The starting design is a 90-residue minibinder that lays its fourth and fifth helices against a mostly helical face of a STAS domain-containing protein from Mycolicibacterium.

Target sequence: MQEKNTAPIRFNSTHIGVRRALVDTSVISIQGQLCRPTTTSVWRTVEAELRRAPDSVALDLSDVTDIDAAGLSVLVSTAIRAGESDISFCLVGACEGAVGAALAQANLTDLFEIVPAATAP

Starting design: SIAEALREFAEFVRSNKSIEELAEYDWSKLEIKLSSSGVPPEMASSIIKLLKELIEEAISNGDSAEDSREFLVDFFENLFKLIERKERRQ

This is the structural model for those sequences.
């Protein structure tokens, strides 16, 4: 049984999923922390999906529970890299919760296209 | 200019400084340079705050200085590009 409550070896509880819709849309979902050091895994996943050159990518942040400045930098980098590759990009579920609060505090909200989770692809 | 501010910050970051030395960058000079280049004061302050937070997070997590340098420069470059893109579309 474990343990859990303070398994000090595991710093984060982060899950990353990728699903691909029929018309070349990739949705990358992140659950849990979008913080250093898990941002390395998130960026690696995002970069791999952008390299496939889909028509659009969405980051589904609806289940993100915590985000730091490194997490915000991943969002910024994804938006720029997608735009450079002519890939449409949006954030899902980022108007509320931890991500919404962090974007608002950093004055970054208006730099992104954000859609509600109910309309996500 | 913003490009000049970016170049100076990137050179400072890439000079193999320790992560603690990065925290000692002259943030007031950077903020003034961004503001005098047309960046709104609130935005200049937000950029500075985020750069400081990235450095504090790197110290707190014990990340390598090289990974931290890469994130700092990439973040500043990309944030500037995103702001420019938004301004052009308005």

From the binder's helix 5, Phe75, Leu79, Leu82 and Ile83 cover a hydrophobic patch formed by the target's Val76, Ala79, Ile80, Leu111 and Phe112. On helix 4, Leu50 meets the target's Ala106, while Leu54 and Glu57 rest against its Ala69 and Ala70. Polar contacts surround these: the binder's Asp63 and Lys81 form salt bridges with the target's Arg36 and Glu84, and its Ser46 and Asn78 hydrogen-bond to the target's Asn107 and Ser77, respectively.

All structures and binding effects described here, however plausible, are computed and not measured. Each round makes one substitution in the running best, initially the starting design, and is compared with it.

## Round 1: M43R

M43R, on helix 4, is computed to be favorable. Methionine only grazes the target's Asn107, whereas arginine hydrogen-bonds to that residue's backbone, forms a salt bridge with Asp110 and lies against Leu111. A long, positively charged side chain seems to suit this acidic edge of the hydrophobic patch. Although the binder's Ser46 loses its hydrogen bond to the target's Asn107 and its Asp63 fits less closely against Arg36, this design becomes the running best.

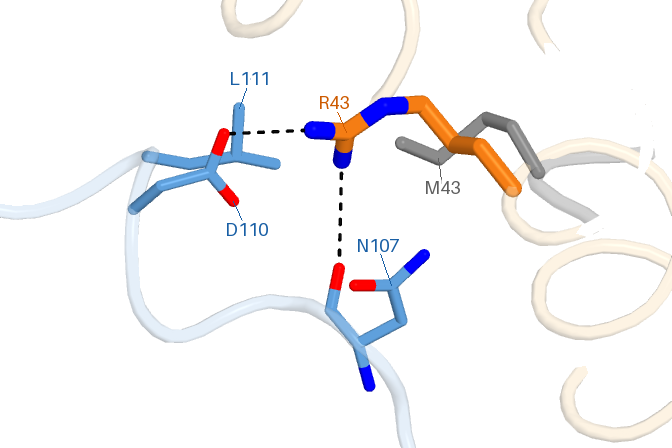
M43R beside the target's Asn107, Asp110 and Leu111, with the old side chain in gray, the new one in orange and target residues in blue. Dashes in these pictures mark polar contacts in a single prediction; some don't hold up in repeat predictions, and the text doesn't count them.

## Round 2: L79R

In helix 5, L79R is computed to be strongly unfavorable. Leucine sits against the target's Val76, within the hydrophobic patch. With arginine the complex can no longer be modelled reliably, so there are no new contacts to interpret. The likely cause is the cost of burying a charge among nonpolar side chains, and Leu79 stays.

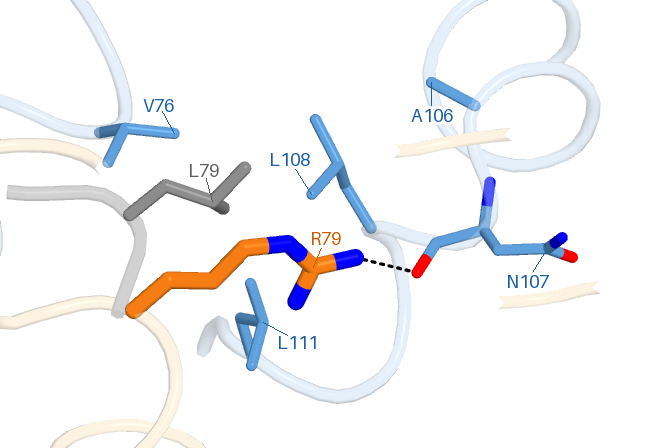
L79R with the target's Val76, Ala106, Asn107, Leu108 and Leu111.

## Round 3: K81P

K81P is computed to be unfavorable by a wide margin. Lys81, on helix 5, runs along the target's Ile80 and pairs with Glu84; proline loses the salt bridge and hardly reaches Ile80. Proline also lacks the backbone amide hydrogen that a helix needs, so distortion of this binding helix may add to the penalty. Lysine is retained.

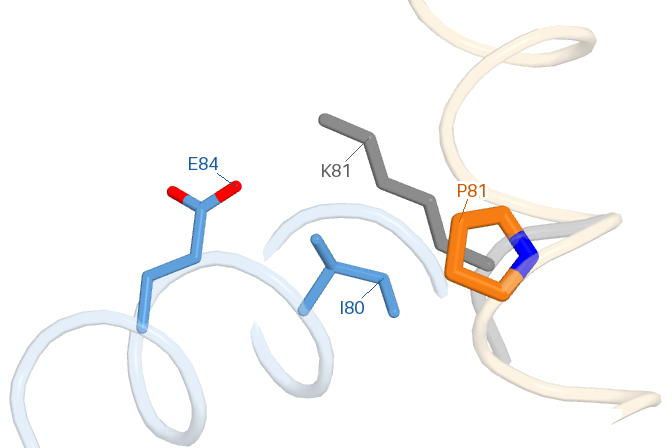
K81P near the target's Ile80 and Glu84.

## Round 4: E57D

Shortening a helix 4 side chain with E57D is computed to be roughly neutral. Glutamate touches the target's Asp68 and Ala69 and hydrogen-bonds to the backbone of Ala69 and Ala70. Aspartate gives up these contacts while remaining near the negative charge of Asp68. The hydrogen bonds apparently add little net benefit, and the running best keeps Glu57.

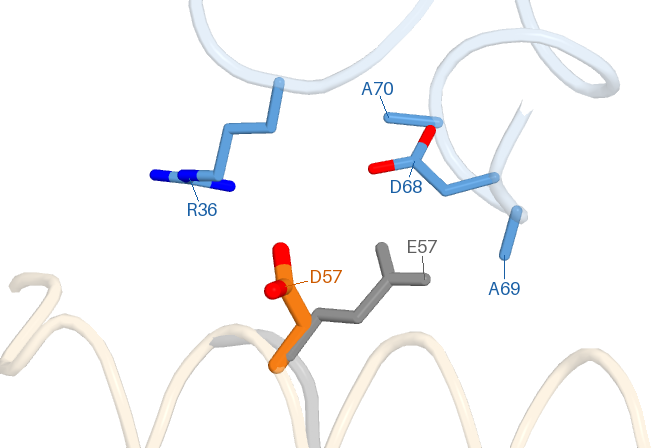
E57D among the target's Arg36, Asp68, Ala69 and Ala70.

## Round 5: R43I

R43I is computed to be unfavorable. Isoleucine leans on the target's Asn107 but cannot make arginine's backbone hydrogen bond or its salt bridge with Asp110, and it no longer reaches Leu111. The binder's Ser46 recovers its hydrogen bond to the target's Asn107, evidently too little compensation. Arg43 remains.

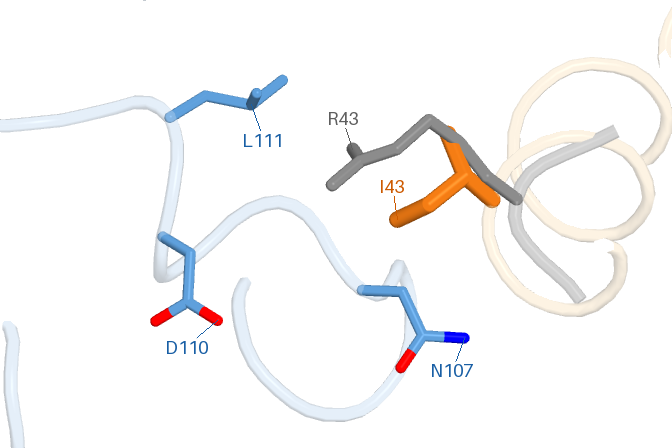
R43I alongside the target's Asn107, Asp110 and Leu111.

## Round 6: E42N

The calculation finds little difference with E42N. At this helix 4 position, glutamate and asparagine both merely brush the target's Asn107. Removing a charge so peripheral seems to matter little, and the substitution is not carried forward.

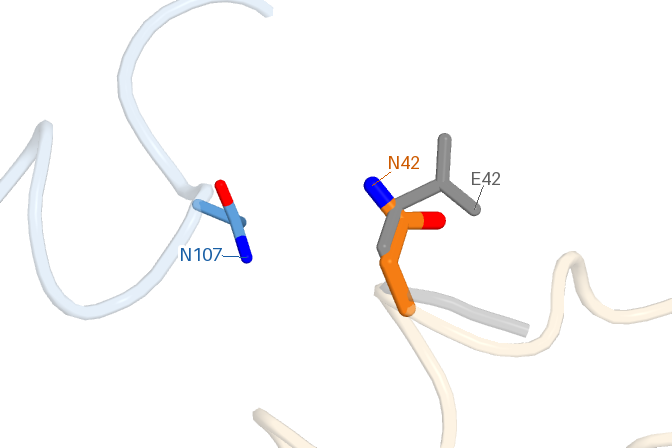
E42N near the target's Asn107.

## Round 7: E57M

E57M is also computed to be about neutral. Methionine trades glutamate's hydrogen bonds to the target's Ala69 and Ala70 backbone for contact with Arg36, and it still touches Asp68 without bringing a repelling charge. These gains and losses may cancel. Together with round 4, this suggests a tolerant position, and Glu57 stays.

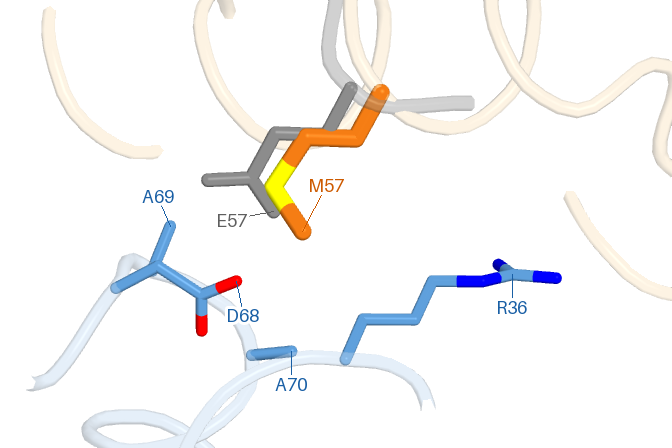
E57M with the target's Arg36, Asp68, Ala69 and Ala70.

## Round 8: F75R

On helix 5, F75R is computed to be unfavorable. The phenylalanine ring covers the target's Ser73 and Val76, while arginine leaves Val76, hydrogen-bonds to Ser73 and lies along Ser77. Other contacts shift in both directions, with the binder's Arg43 losing its hydrogen bond to the target's Asn107. A polar bond is probably a poor exchange for hydrophobic cover over Val76, so Phe75 is kept.

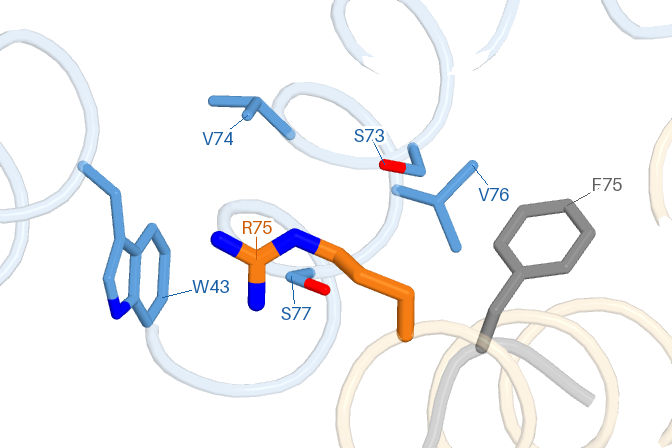
F75R against the target's Trp43, Ser73, Val74, Val76 and Ser77.

## Round 9: L54K

For L54K, on helix 4, the computed effect is unfavorable. Leucine contacts the target's Ala69; lysine loses that contact and puts a positive charge near Arg36. The binder's Glu57 also slips away from the target's Asp68 and Ala69. Lost nonpolar contact and charge repulsion could both contribute, and the running best is unchanged.

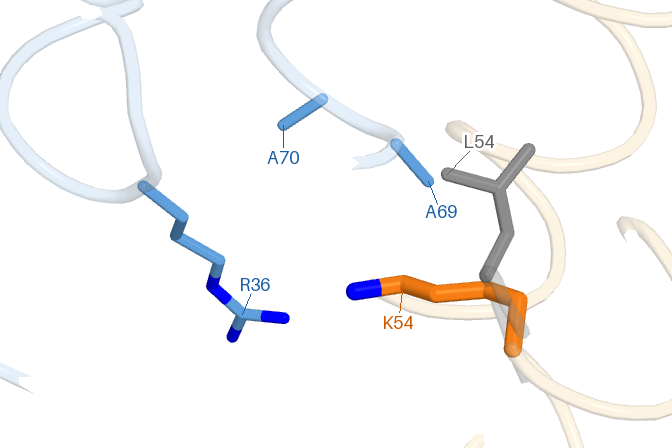
L54K near the target's Arg36, Ala69 and Ala70.

## Round 10: K86E

Reversing a charge on helix 5 with K86E is computed to have little effect. Lysine touches the target's Asp110 and Leu111, and glutamate keeps only the Leu111 contact. Despite the nearby aspartate, charge at this position appears to count for little. Lys86 stays.

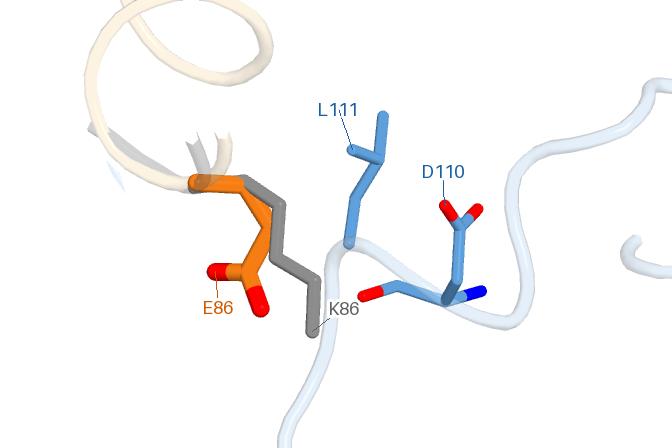
K86E beside the target's Asp110 and Leu111.

## Round 11: R89M

R89M leaves predicted binding essentially unchanged. The position lies near the binder's C-terminus, at the end of helix 5, and neither side chain makes lasting contact with the target. The substitution is set aside.

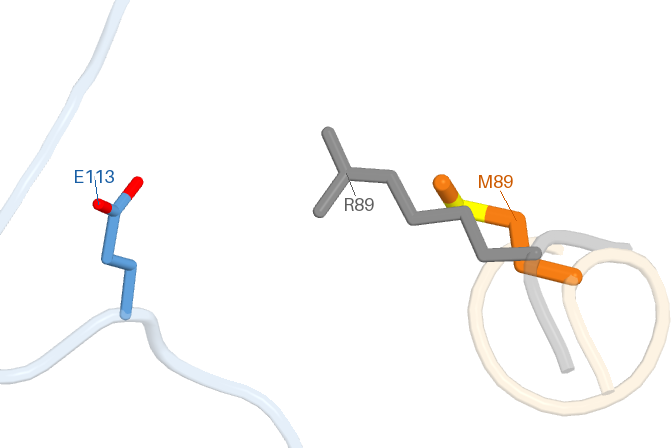
R89M with the target's Glu113.

## Round 12: E53Y

E53Y, in helix 4, is computed to be unfavorable. Glutamate only skims the target's Ala69, whereas tyrosine settles against it, and the binder's Glu57 loses its hydrogen bond to the target's Ala70 backbone. That bond was dispensable in rounds 4 and 7, so the contacts do not fully explain the result; the bulky ring may crowd this edge. Glu53 is retained.

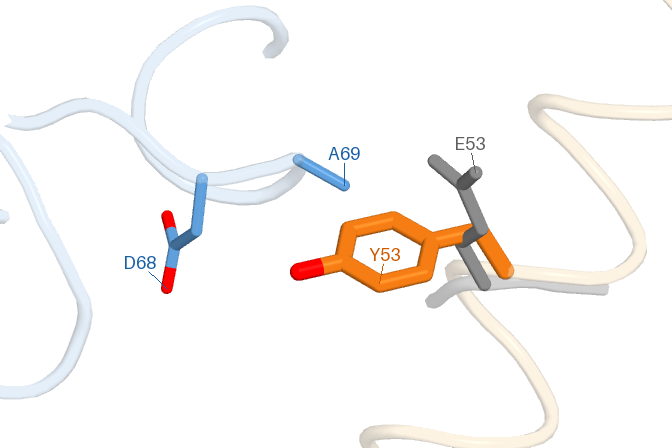
E53Y next to the target's Asp68 and Ala69.

## Round 13: R43K

The conservative substitution R43K is computed to be unfavorable. Lysine preserves both the hydrogen bond to the target's Asn107 backbone and the salt bridge with Asp110, but loses the contact with Leu111. Positive charge alone therefore seems insufficient, and arginine's longer reach and broad, flat guanidinium group may fit the site better. The running best keeps Arg43.

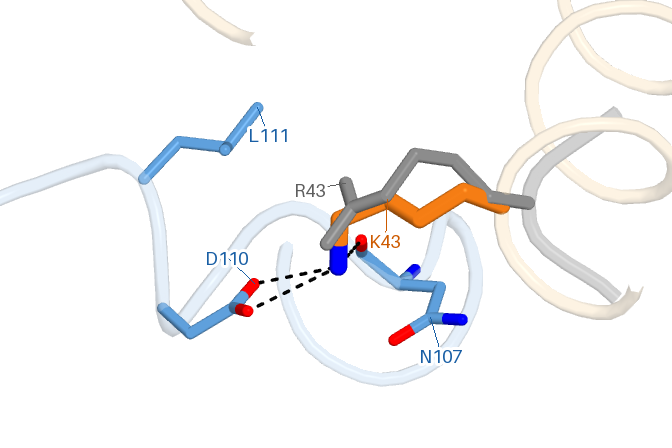
R43K with the target's Asn107, Asp110 and Leu111.

## Round 14: F71R

F71R, on helix 5, is computed to be favorable. Phenylalanine rests on the target's Ser73, while arginine gives up that contact and sits near Arg36, another positive charge. These contacts do not explain the gain, though a flexible polar side chain may be easier to accommodate at this rim than a ring. The design with Arg43 and Arg71 becomes the running best.

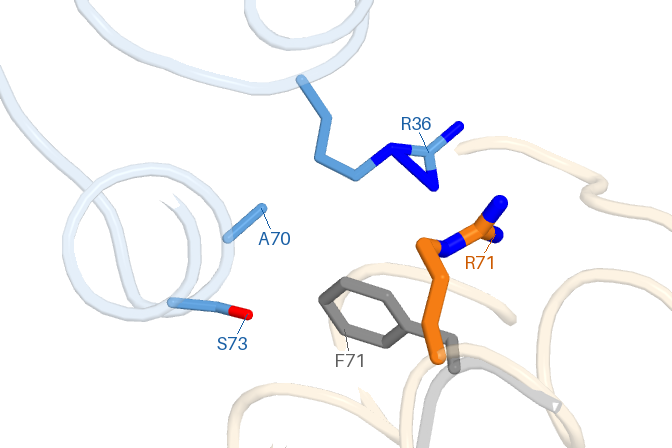
F71R among the target's Arg36, Ala70 and Ser73.

## Round 15: L54F

With L54F, the computed change is favorable. Phenylalanine keeps leucine's contacts with the target's Ala69 and Ala70 and extends to Arg36 and Ser73, while its backbone hydrogen-bonds to Arg36. The binder's Arg71 gains a hydrogen bond to the target's Thr39, although its Leu82 loses touch with Ala79. The larger ring probably fills the space over these small target residues better, and it offers Arg36 an aromatic neighbor where lysine offered repulsion. Phe54 joins the running best.

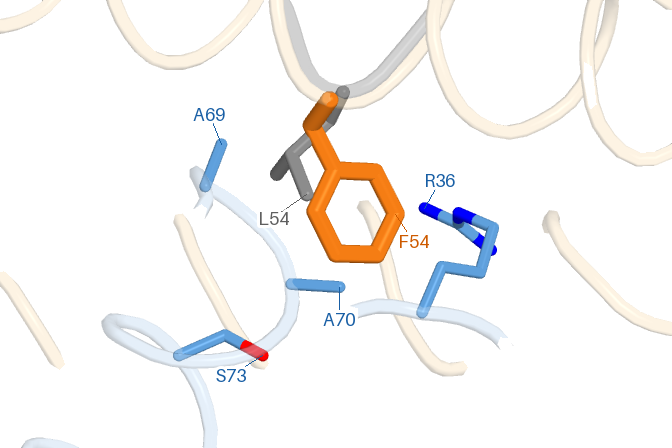
L54F against the target's Arg36, Ala69, Ala70 and Ser73.

## Round 16: L79Y

L79Y is computed to be neither clearly favorable nor unfavorable. Leucine now touches the target's Val76 and Leu108, and tyrosine keeps only Leu108. Elsewhere, the binder's Glu42 gains a hydrogen bond to the target's Asn107 and its Phe75 reaches Ala69, perhaps offsetting the loss. Since a large uncharged ring is tolerated, arginine's penalty in round 2 more likely reflects charge than size. Leu79 stays.

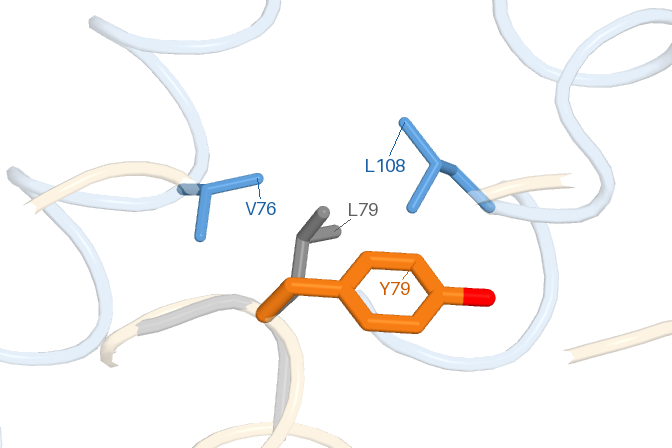
L79Y with the target's Val76 and Leu108.

## Round 17: E53Q

No appreciable change is computed for E53Q. Like glutamate, glutamine makes only glancing contact with the target's Ala69. The negative charge seems unnecessary, which fits the idea that tyrosine's difficulty was its bulk or shape. Glu53 remains.

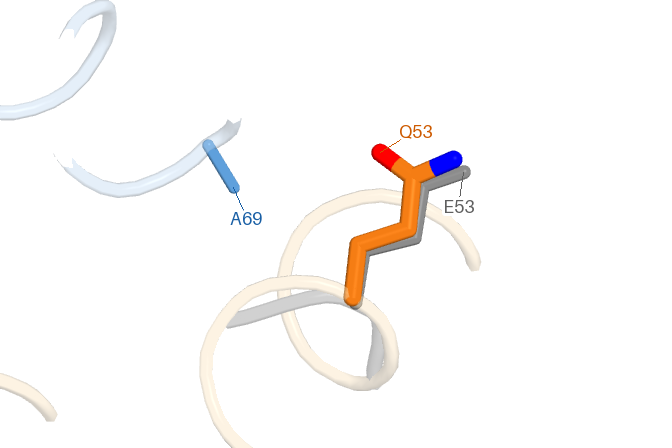
E53Q near the target's Ala69.

## Round 18: K86W

K86W is computed to be close to neutral. Lysine here touches only the target's Leu111; tryptophan keeps that contact, lies against Asp110 and hydrogen-bonds to its backbone. However, the binder's Arg43 loses its salt bridge with the same aspartate, so the two positions may compete for it. The substitution is not adopted.

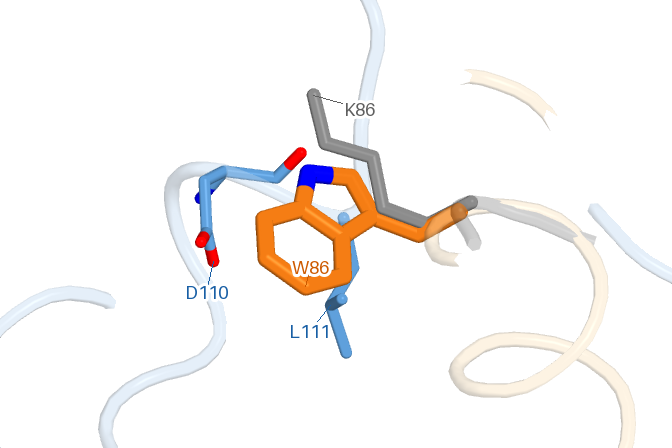
K86W beside the target's Asp110 and Leu111.

## The final design

The best design overall is the one from round 15, carrying M43R+L54F+F71R. Its predicted binding is far more favorable than that of the starting design, and its interface is modelled with confidence.

Final design: SIAEALREFAEFVRSNKSIEELAEYDWSKLEIKLSSSGVPPERASSIIKLLKEFIEEAISNGDSAEDSRERLVDFFENLFKLIERKERRQ

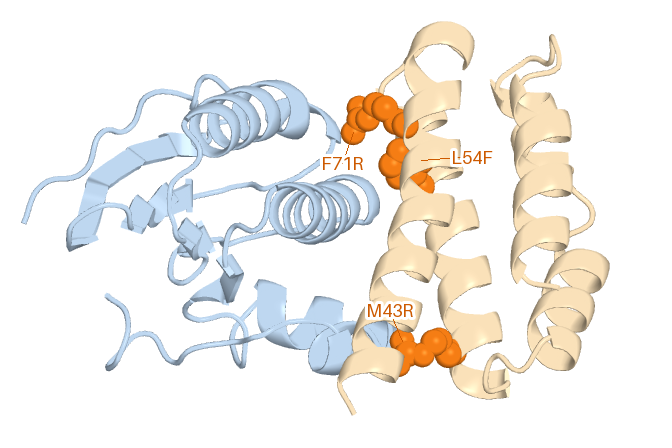
The whole final complex, with the target in pale blue, the binder in pale orange and the side chains that differ from the start as orange spheres.

## What this target wants

The predictions favor an uncharged, hydrophobic center over the target's Val76, Ile80, Leu108, Leu111 and Phe112. The binder's Phe75 and Leu79 provide it, along with Leu50, Leu82 and Ile83, whose roles are inferred from contacts alone. At binder position 54, phenylalanine is preferred, spanning the target's Arg36, Ala69, Ala70 and Ser73.

Around this center, the predictions favor arginine at binder position 43, engaging the target's Asn107 backbone and Asp110 and outperforming methionine, isoleucine and lysine. Arginine is also preferred to phenylalanine at position 71, for less certain reasons. The binder's Lys81 and Asp63 maintain salt bridges with the target's Glu84 and Arg36, though neither bridge is tested in isolation. Binder positions 42, 57, 86 and 89 tolerate the substitutions tried, without predicted gain.

The computed results argue against positive charge at binder positions 54, 75 and 79, proline within helix 5, and a bulky ring at position 53, where glutamate or glutamine serves equally well.